Reading a nanobody interface, mutant by mutant

The target is a coiled coil domain-containing protein from Pseudomonadota.

Target sequence: MSTRDEYVRKMHSLLDKGNAEIDALAARMEHAEAGARDAYQKQIATLRTQQDEARTRLESLRTASEGAWQDMKAGVELAWDAIGEALESARSRLGNK

Starting nanobody, numbered sequentially along the chain: QLQLQESGPGLVKPSETLSLTCTVSGGSIIFDLAYWGWIRQPPGKGLEWIGHINVFEDTNYNPSLENRVTISVDTSKNQFSLKLSSVTAADTAVYYCARFDRDTGLVDHRGQGTLVTVSS

In silico complex, binder last:
């Protein structure tokens, strides 16, 4: 398995865990106060869009030329950072621990 | 608020392996592309960087220690660890776990530290 294949596999695993965290957050929002529910639904929709963007960037990296794919890591990692920031923000609004 | 807490034995016998764990709370290692690592301060001396690791398991070790150091991350437990093999009295120090900012390389969060004494 190539170094690129290993990176892609590890990043897919992270994205899968991120999606599981989004699903857990959505389940908690079913019990949110009605006045906040619309904002939480928008946060969930944004998170799912960010997941899709990260996966799109990862596929572009997977199919890039051998000389280009290393440079594309930054774009994938920026997308991952955005998901993490949005998840922490959403958890904070739900009254985290 | 992100908090780091060291745990592990405070006394280690010479030639054995020093083993410490850092538990991260108030944030998730898996969503953070920072480096997670260890620094130490021997009695009466300055701080010494030991090494760090990120979620891709990219490791960087202090060259003076690299043949004895292993740093690992476990995202499912939100922990990372240090193993320092073949310890001597020179390894007696306060050990800190820390978060190293990806962009600046500077420590921005640190544990309170734990004294590890190497003694026969």

All structures and binding outcomes here are predictions from modelled complexes, not measurements.

Q: Which direction does the predicted affinity move with the binder substitution Glu57Gly?

A: Upward, by a long way. Glu57, in the binder's CDR2 loop, only grazes target Lys10, and glycine makes no lasting contact. Its neighbours adjust: binder Asp58 gains a salt bridge to target Lys73, though it also nears the like-charged Glu77, and binder Phe56 trades target Tyr7 and a backbone hydrogen bond to Lys10 for packing on Trp80. Glycine's flexibility may let the loop settle better. This mutant becomes the template, the design on which new substitutions are made.

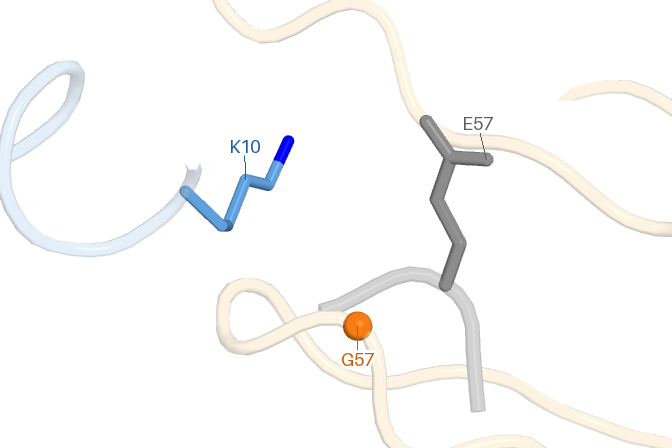
Glu57Gly beside target Lys10, with the old side chain gray, the new residue orange and the target blue. Each close-up shows one of several predicted models, with close polar atoms joined by dashes; the text counts only contacts that most of the models share.

Q: Is Phe56Ile bad news for binding?

A: Yes, predicted binding weakens. Phe56 lies against target Met11, Leu14, Glu77 and Trp80, whereas isoleucine reaches only Tyr7 and Glu77. The smaller, branched side chain probably cannot span this largely hydrophobic patch. Binder Asp58 also loses its salt bridge, although binder Arg102 gains one to target Asp81.

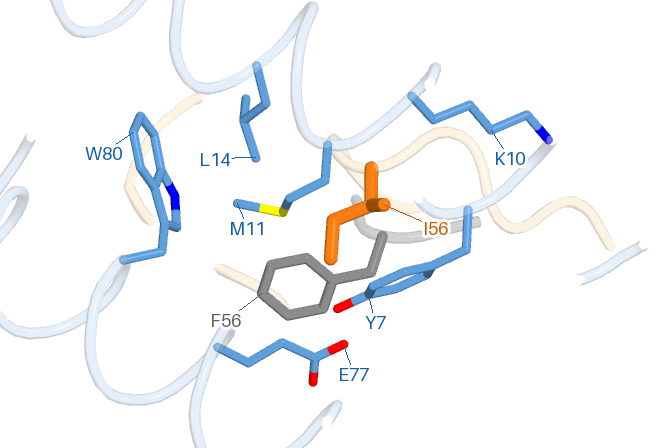
Phe56Ile among target Tyr7, Met11, Leu14, Glu77 and Trp80.

Q: Is Leu33Asp + Phe56Ala an upgrade?

A: No, a large predicted downgrade. Leu33, in CDR1, rests on target Asp81, where aspartate would bring like charges together, and alanine removes the Phe56 ring from its patch. Either could hurt, but the mutant cannot be placed reliably on the target.

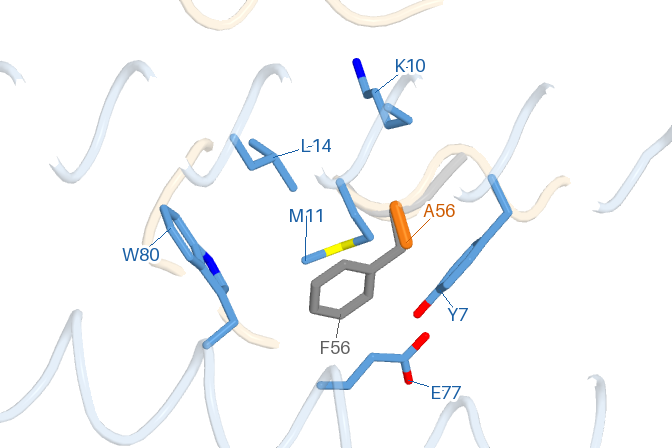
Phe56Ala laid onto the template's pose, near target Met11, Leu14 and Trp80.

Q: Is Phe31Tyr expected to keep, gain or lose binding?

A: Likely to lose binding. This CDR1 ring still sits on target Trp80, Gly84 and Leu87, and its new hydroxyl hydrogen-bonds to target Glu21. The contacts do not explain the loss, though partly burying a hydroxyl may cost more than the bond repays.

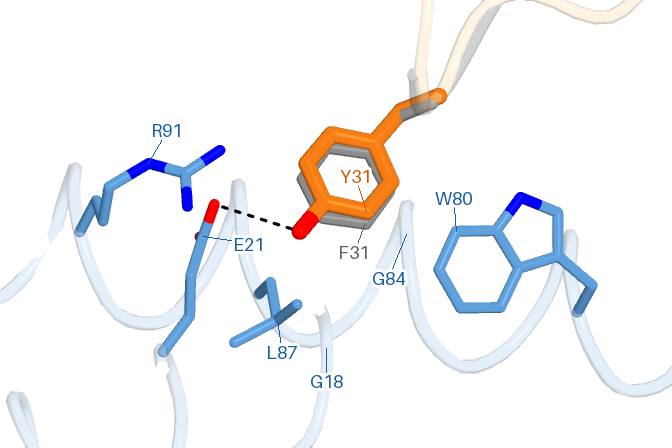
Phe31Tyr with target Glu21, Trp80, Gly84 and Leu87.

Q: What's the verdict on Phe56Asn?

A: Unfavourable, with much weaker predicted binding. No dependable complex emerges. A short, polar amide is presumably a poor replacement for a ring covering target Met11, Leu14 and Trp80.

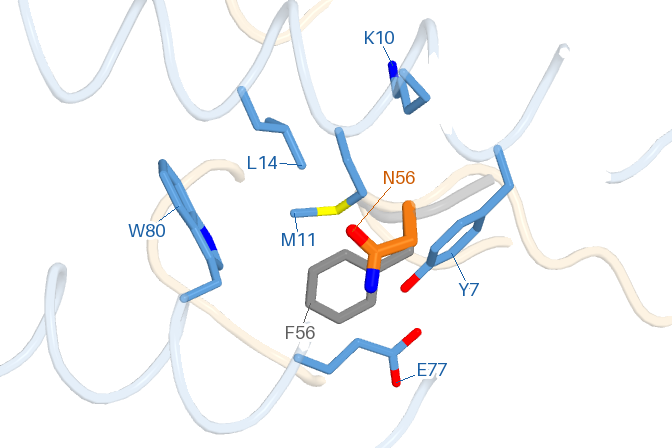
Phe56Asn laid onto the template's pose, beside target Met11, Leu14 and Trp80.

Q: Which way does the predicted affinity move with Asp58Tyr?

A: Sharply downward. Tyrosine removes a negative charge near target Glu77, but cannot keep the salt bridge to target Lys73. Its own position is uncertain, so lost attraction and added bulk are both plausible causes.

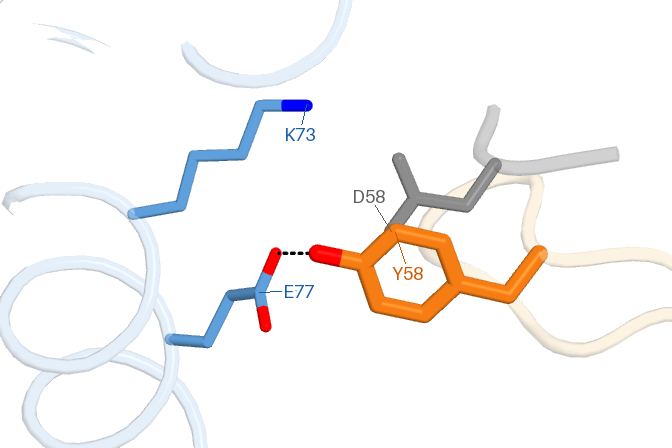
Asp58Tyr with target Lys73 and Glu77.

Q: May I ask whether Phe31Pro + Val55Leu is bad news?

A: Yes, very bad news for predicted binding. Proline takes the ring away from target Trp80, Gly84 and Leu87 and constrains the backbone. Leucine adds bulk where Val55 only brushes target Lys10 and Leu14. The model finds no convincing arrangement, and the two effects cannot be separated.

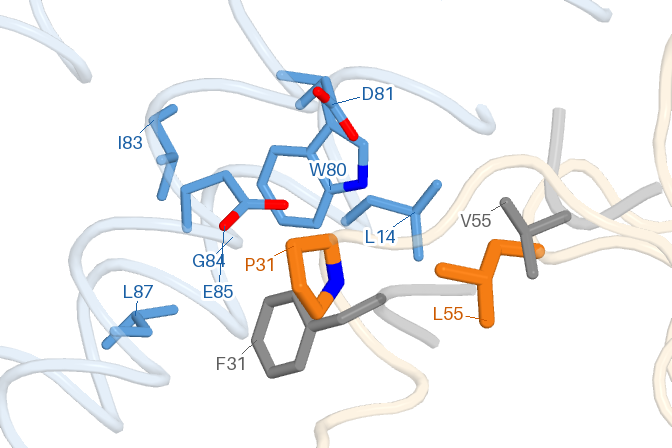
Phe31Pro + Val55Leu near target Leu14, Trp80, Gly84 and Leu87.

Q: Is Ile30Leu + Asp58Glu an upgrade?

A: No, a predicted downgrade. Leu30 keeps isoleucine's packing on target Lys17 and Trp80 and the backbone hydrogen bond to Trp80, but loses Leu14. Glu58 loses the salt bridge to target Lys73 while staying near the negative Glu77. Both substitutions are conservative, yet each gives something up, and either could be responsible.

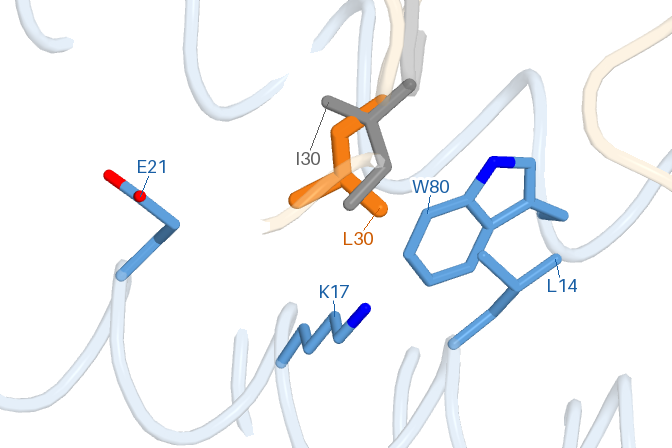
Ile30Leu with target Leu14, Lys17 and Trp80.

Q: Should Phe56Tyr keep, gain or lose binding?

A: It is expected to lose a great deal. A single added hydroxyl leaves the binder without a well-defined placement. The patch around target Met11, Leu14 and Trp80 may lack room or a suitable partner for that polar group.

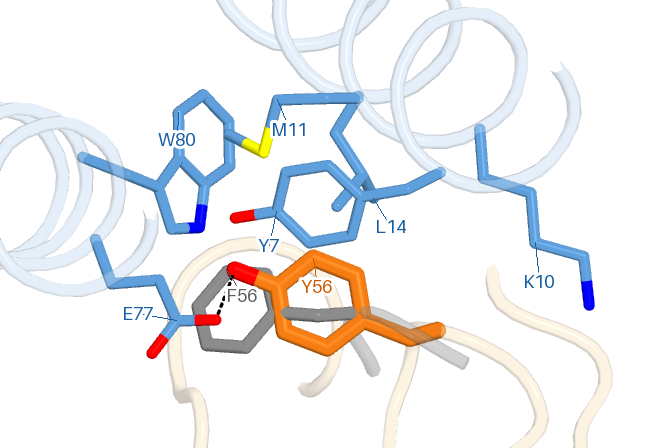
Phe56Tyr among target Met11, Leu14, Glu77 and Trp80.

Q: What's the verdict on Tyr35Ala + Gly57Glu?

A: Unfavourable, with far weaker computed binding. Binder position 35 has no persistent target contact either way. Glu57 now packs against target Lys10 and forms a salt bridge with it, while binder Asp58 loses its bridge to target Lys73. The first mutant suggests that glutamate here is costly by itself, though losing Tyr35 may add to the damage.

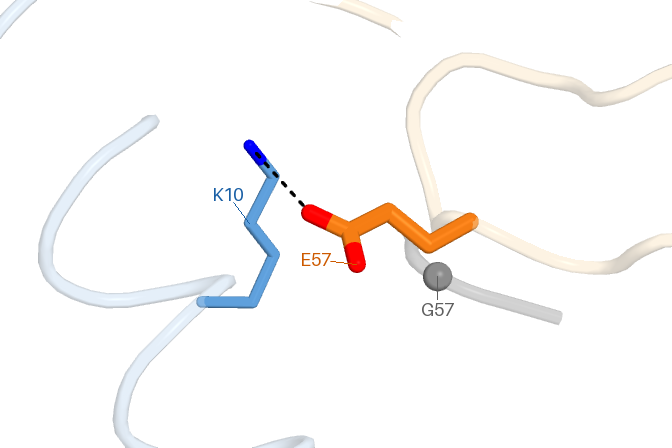
Gly57Glu beside target Lys10.

Q: Where does the predicted affinity go with Phe31Asn?

A: Steeply downward. The modelled complex is too uncertain to read. Target Gly84 has no side chain, leaving space between Trp80 and Leu87 that a flat hydrophobic ring probably fills better than a small amide.

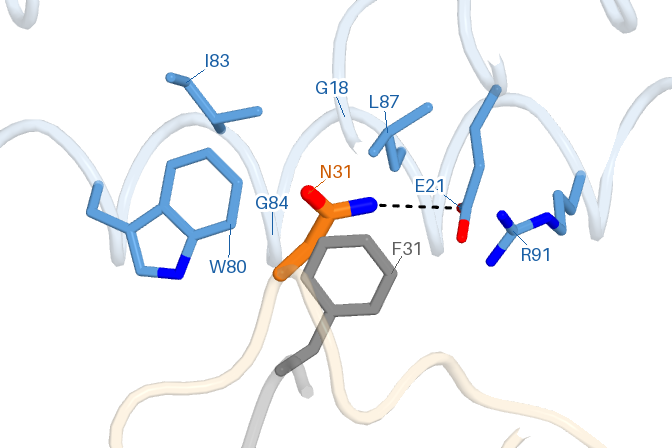
Phe31Asn near target Trp80, Gly84 and Leu87.

Q: Is Gly57Asn bad news for binding?

A: No, neither good nor bad in the prediction. Asparagine adds packing on target Lys10 without evident benefit. Glycine and asparagine both adopt backbone angles awkward for glutamate, so loop shape may matter more here than contact. The template keeps Gly57.

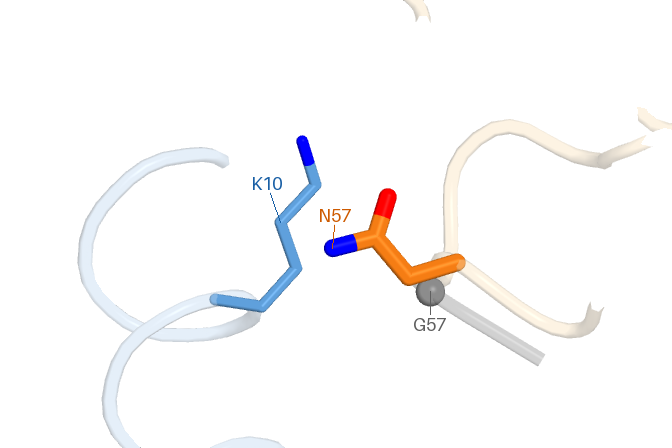
Gly57Asn beside target Lys10.

Q: Is Phe31Tyr + Leu33Ile an upgrade?

A: No, more of a predicted sidegrade. Tyr31 keeps the ring's contacts and adds packing and a hydrogen bond with target Glu21. Ile33 rests on target Asp81 as leucine does, while binder Ile30 loses its packing on target Trp80. Since Phe31Tyr alone fares worse, Ile33 may compensate, though the contacts do not show how. Neither substitution is kept.

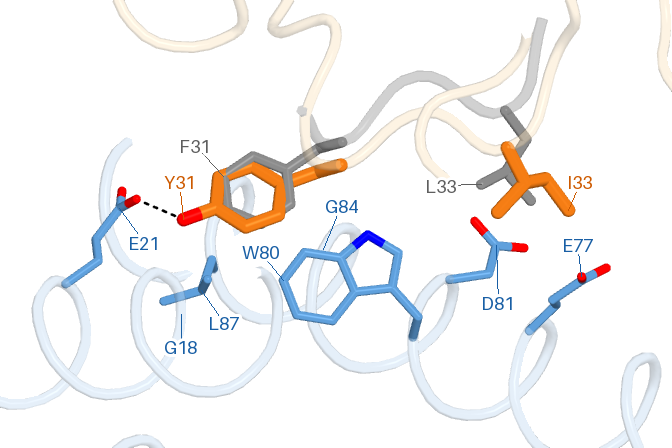
Phe31Tyr + Leu33Ile with target Glu21, Trp80, Asp81 and Leu87.

Q: Is Ile30Thr expected to keep, gain or lose binding?

A: Likely to lose heavily. Ile30 nestles against target Leu14, Lys17 and Trp80, while the mutant has no trustworthy fit. Threonine is similarly branched but smaller and polar, which probably suits these hydrocarbon surfaces poorly.

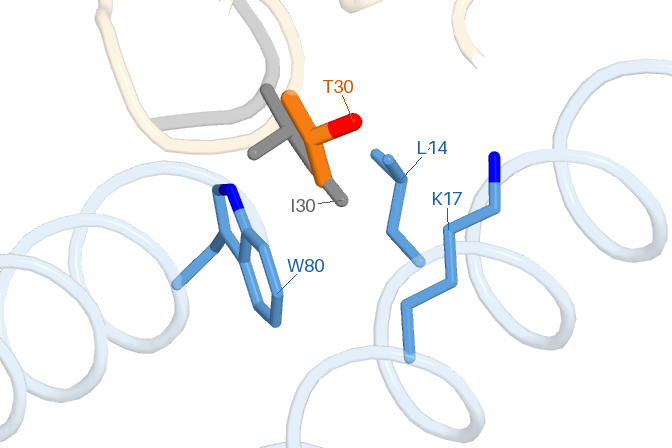
Ile30Thr with target Leu14, Lys17 and Trp80.

Q: What's the verdict on Ile30Trp + Gly57Tyr?

A: Unfavourable, with a large drop in predicted binding. Tryptophan may overfill the space between target Leu14, Lys17 and Trp80, and tyrosine may restrict the binder's CDR2 loop. With paired substitutions and no reliable structure, both remain guesses.

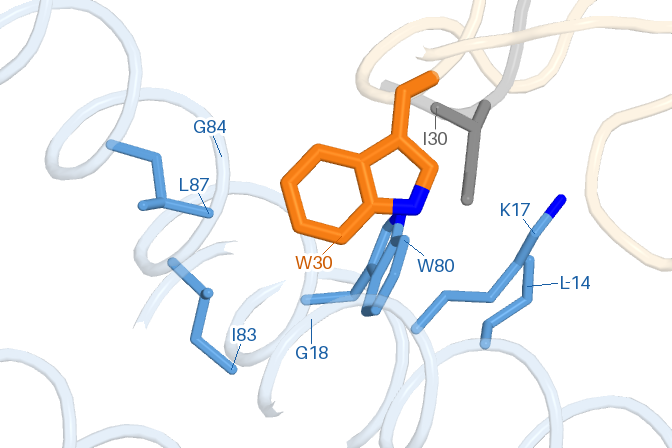
Ile30Trp among target Leu14, Lys17, Trp80 and Ile83.

Q: Which direction does the predicted affinity move with Ser28Phe + Ile30Leu?

A: Upward. Ser28 has no regular partner, but Phe28 reaches target Leu87, Glu88 and Arg91, whose side chains all offer hydrocarbon surface. Leu30 keeps all of isoleucine's contacts. The binder also shifts: its Phe31 adds target Gly18 and Ile83, its Leu33 moves from Asp81 to Glu77, and its Phe56 leaves Glu77 and Trp80. The new ring is a plausible source of the gain, but neither substitution is tested alone. Both enter the template.

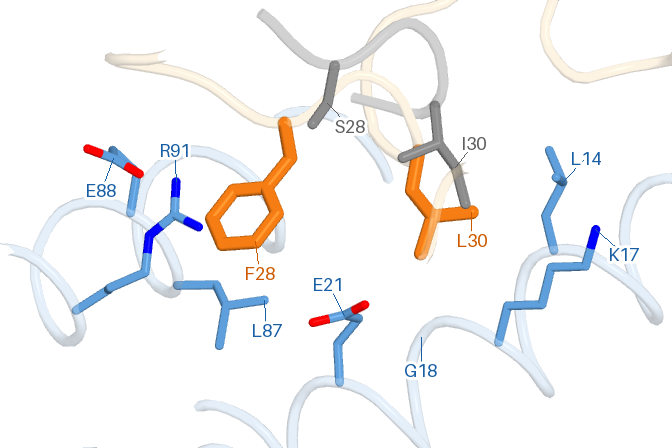
Ser28Phe + Ile30Leu with target Leu14, Lys17, Leu87, Glu88 and Arg91.

Q: Is Leu33Ser bad news for binding?

A: Yes, predicted binding falls a long way. Leu33 leans on target Glu77 and Trp80, whereas serine hydrogen-bonds to Asp81. Binder Phe28, Leu30 and Phe31 also lose target Leu87, Leu14 and Ile83, respectively, suggesting that hydrophobic bulk at 33 helps seat all of CDR1.

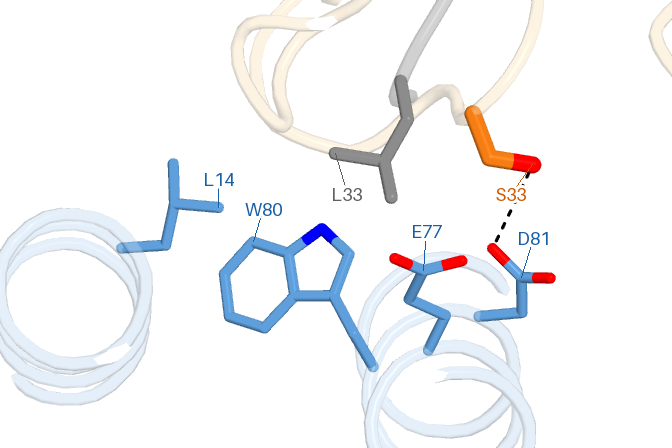
Leu33Ser with target Glu77, Trp80 and Asp81.

Q: Is Phe56Asn an upgrade on this template?

A: No, again a large predicted downgrade. Phe56 now lies against target Tyr7, Lys10 and Leu14, and with asparagine the binder's placement becomes uncertain. The ring seems to matter even with changed partners.

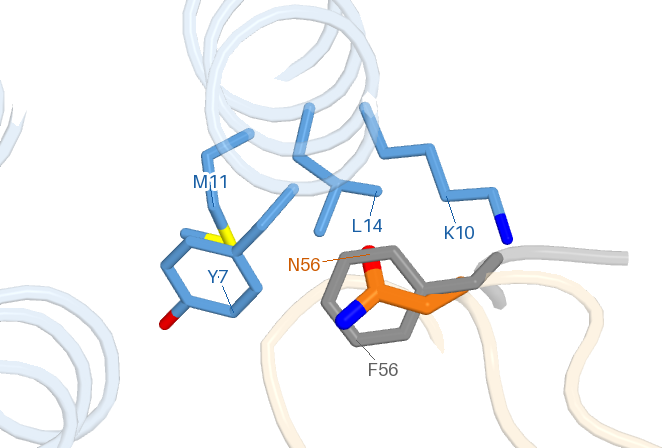
Phe56Asn near target Tyr7, Lys10 and Leu14.

Q: Should Phe31Leu + Val55Gln keep, gain or lose binding?

A: It is expected to lose badly. Leucine replaces a ring touching target Gly18, Trp80, Ile83, Gly84 and Leu87, while glutamine brings a polar group to where Val55 meets target Leu14. No clear binding mode emerges, and either could be at fault.

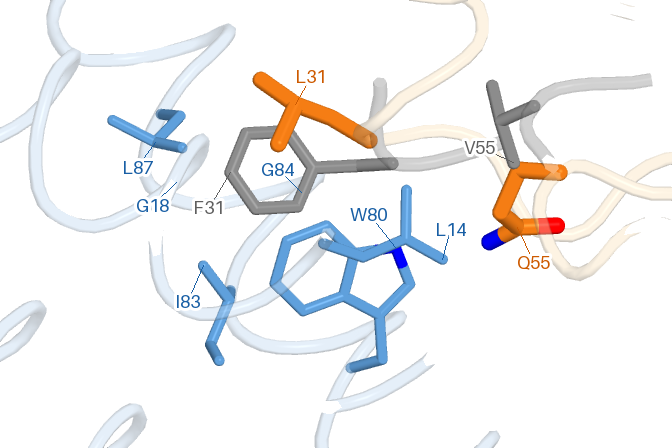
Phe31Leu + Val55Gln with target Leu14, Gly18, Trp80, Gly84 and Leu87.

The best design overall is Ser28Phe + Ile30Leu + Glu57Gly. It is predicted to bind far better than the starting nanobody, with moderate confidence in the modelled interface.

Final sequence: QLQLQESGPGLVKPSETLSLTCTVSGGFILFDLAYWGWIRQPPGKGLEWIGHINVFGDTNYNPSLENRVTISVDTSKNQFSLKLSSVTAADTAVYYCARFDRDTGLVDHRGQGTLVTVSS

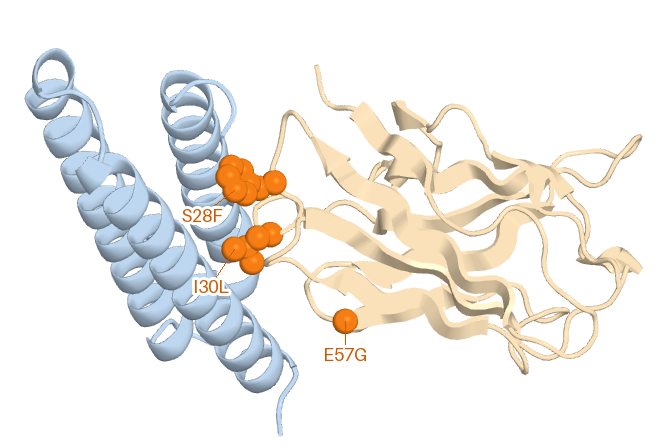
The final complex, with the target pale blue, the binder pale orange and Ser28Phe + Ile30Leu + Glu57Gly marked by orange spheres.

The predictions favour a binder that lays hydrophobic side chains along the target's helices. Phenylalanine is preferred at binder position 31, against target Trp80, Gly84 and Leu87, and at 56, against target Tyr7, Lys10 and Leu14. Leucine or isoleucine suits binder positions 30 and 33, around target Trp80, and Phe28, paired with Leu30, extends the interface toward target Arg91. Binder position 57 does best with glycine or asparagine. In the final model, salt bridges join binder Asp58 to target Lys10 and binder Arg102 to target Glu77.

In the binder, the predictions argue against small polar residues at 30, 31, 33 and 56, tyrosine or isoleucine at 56, glutamate at 57 and tyrosine at 58. They also caution against trading hydrophobic packing for a new hydrogen bond.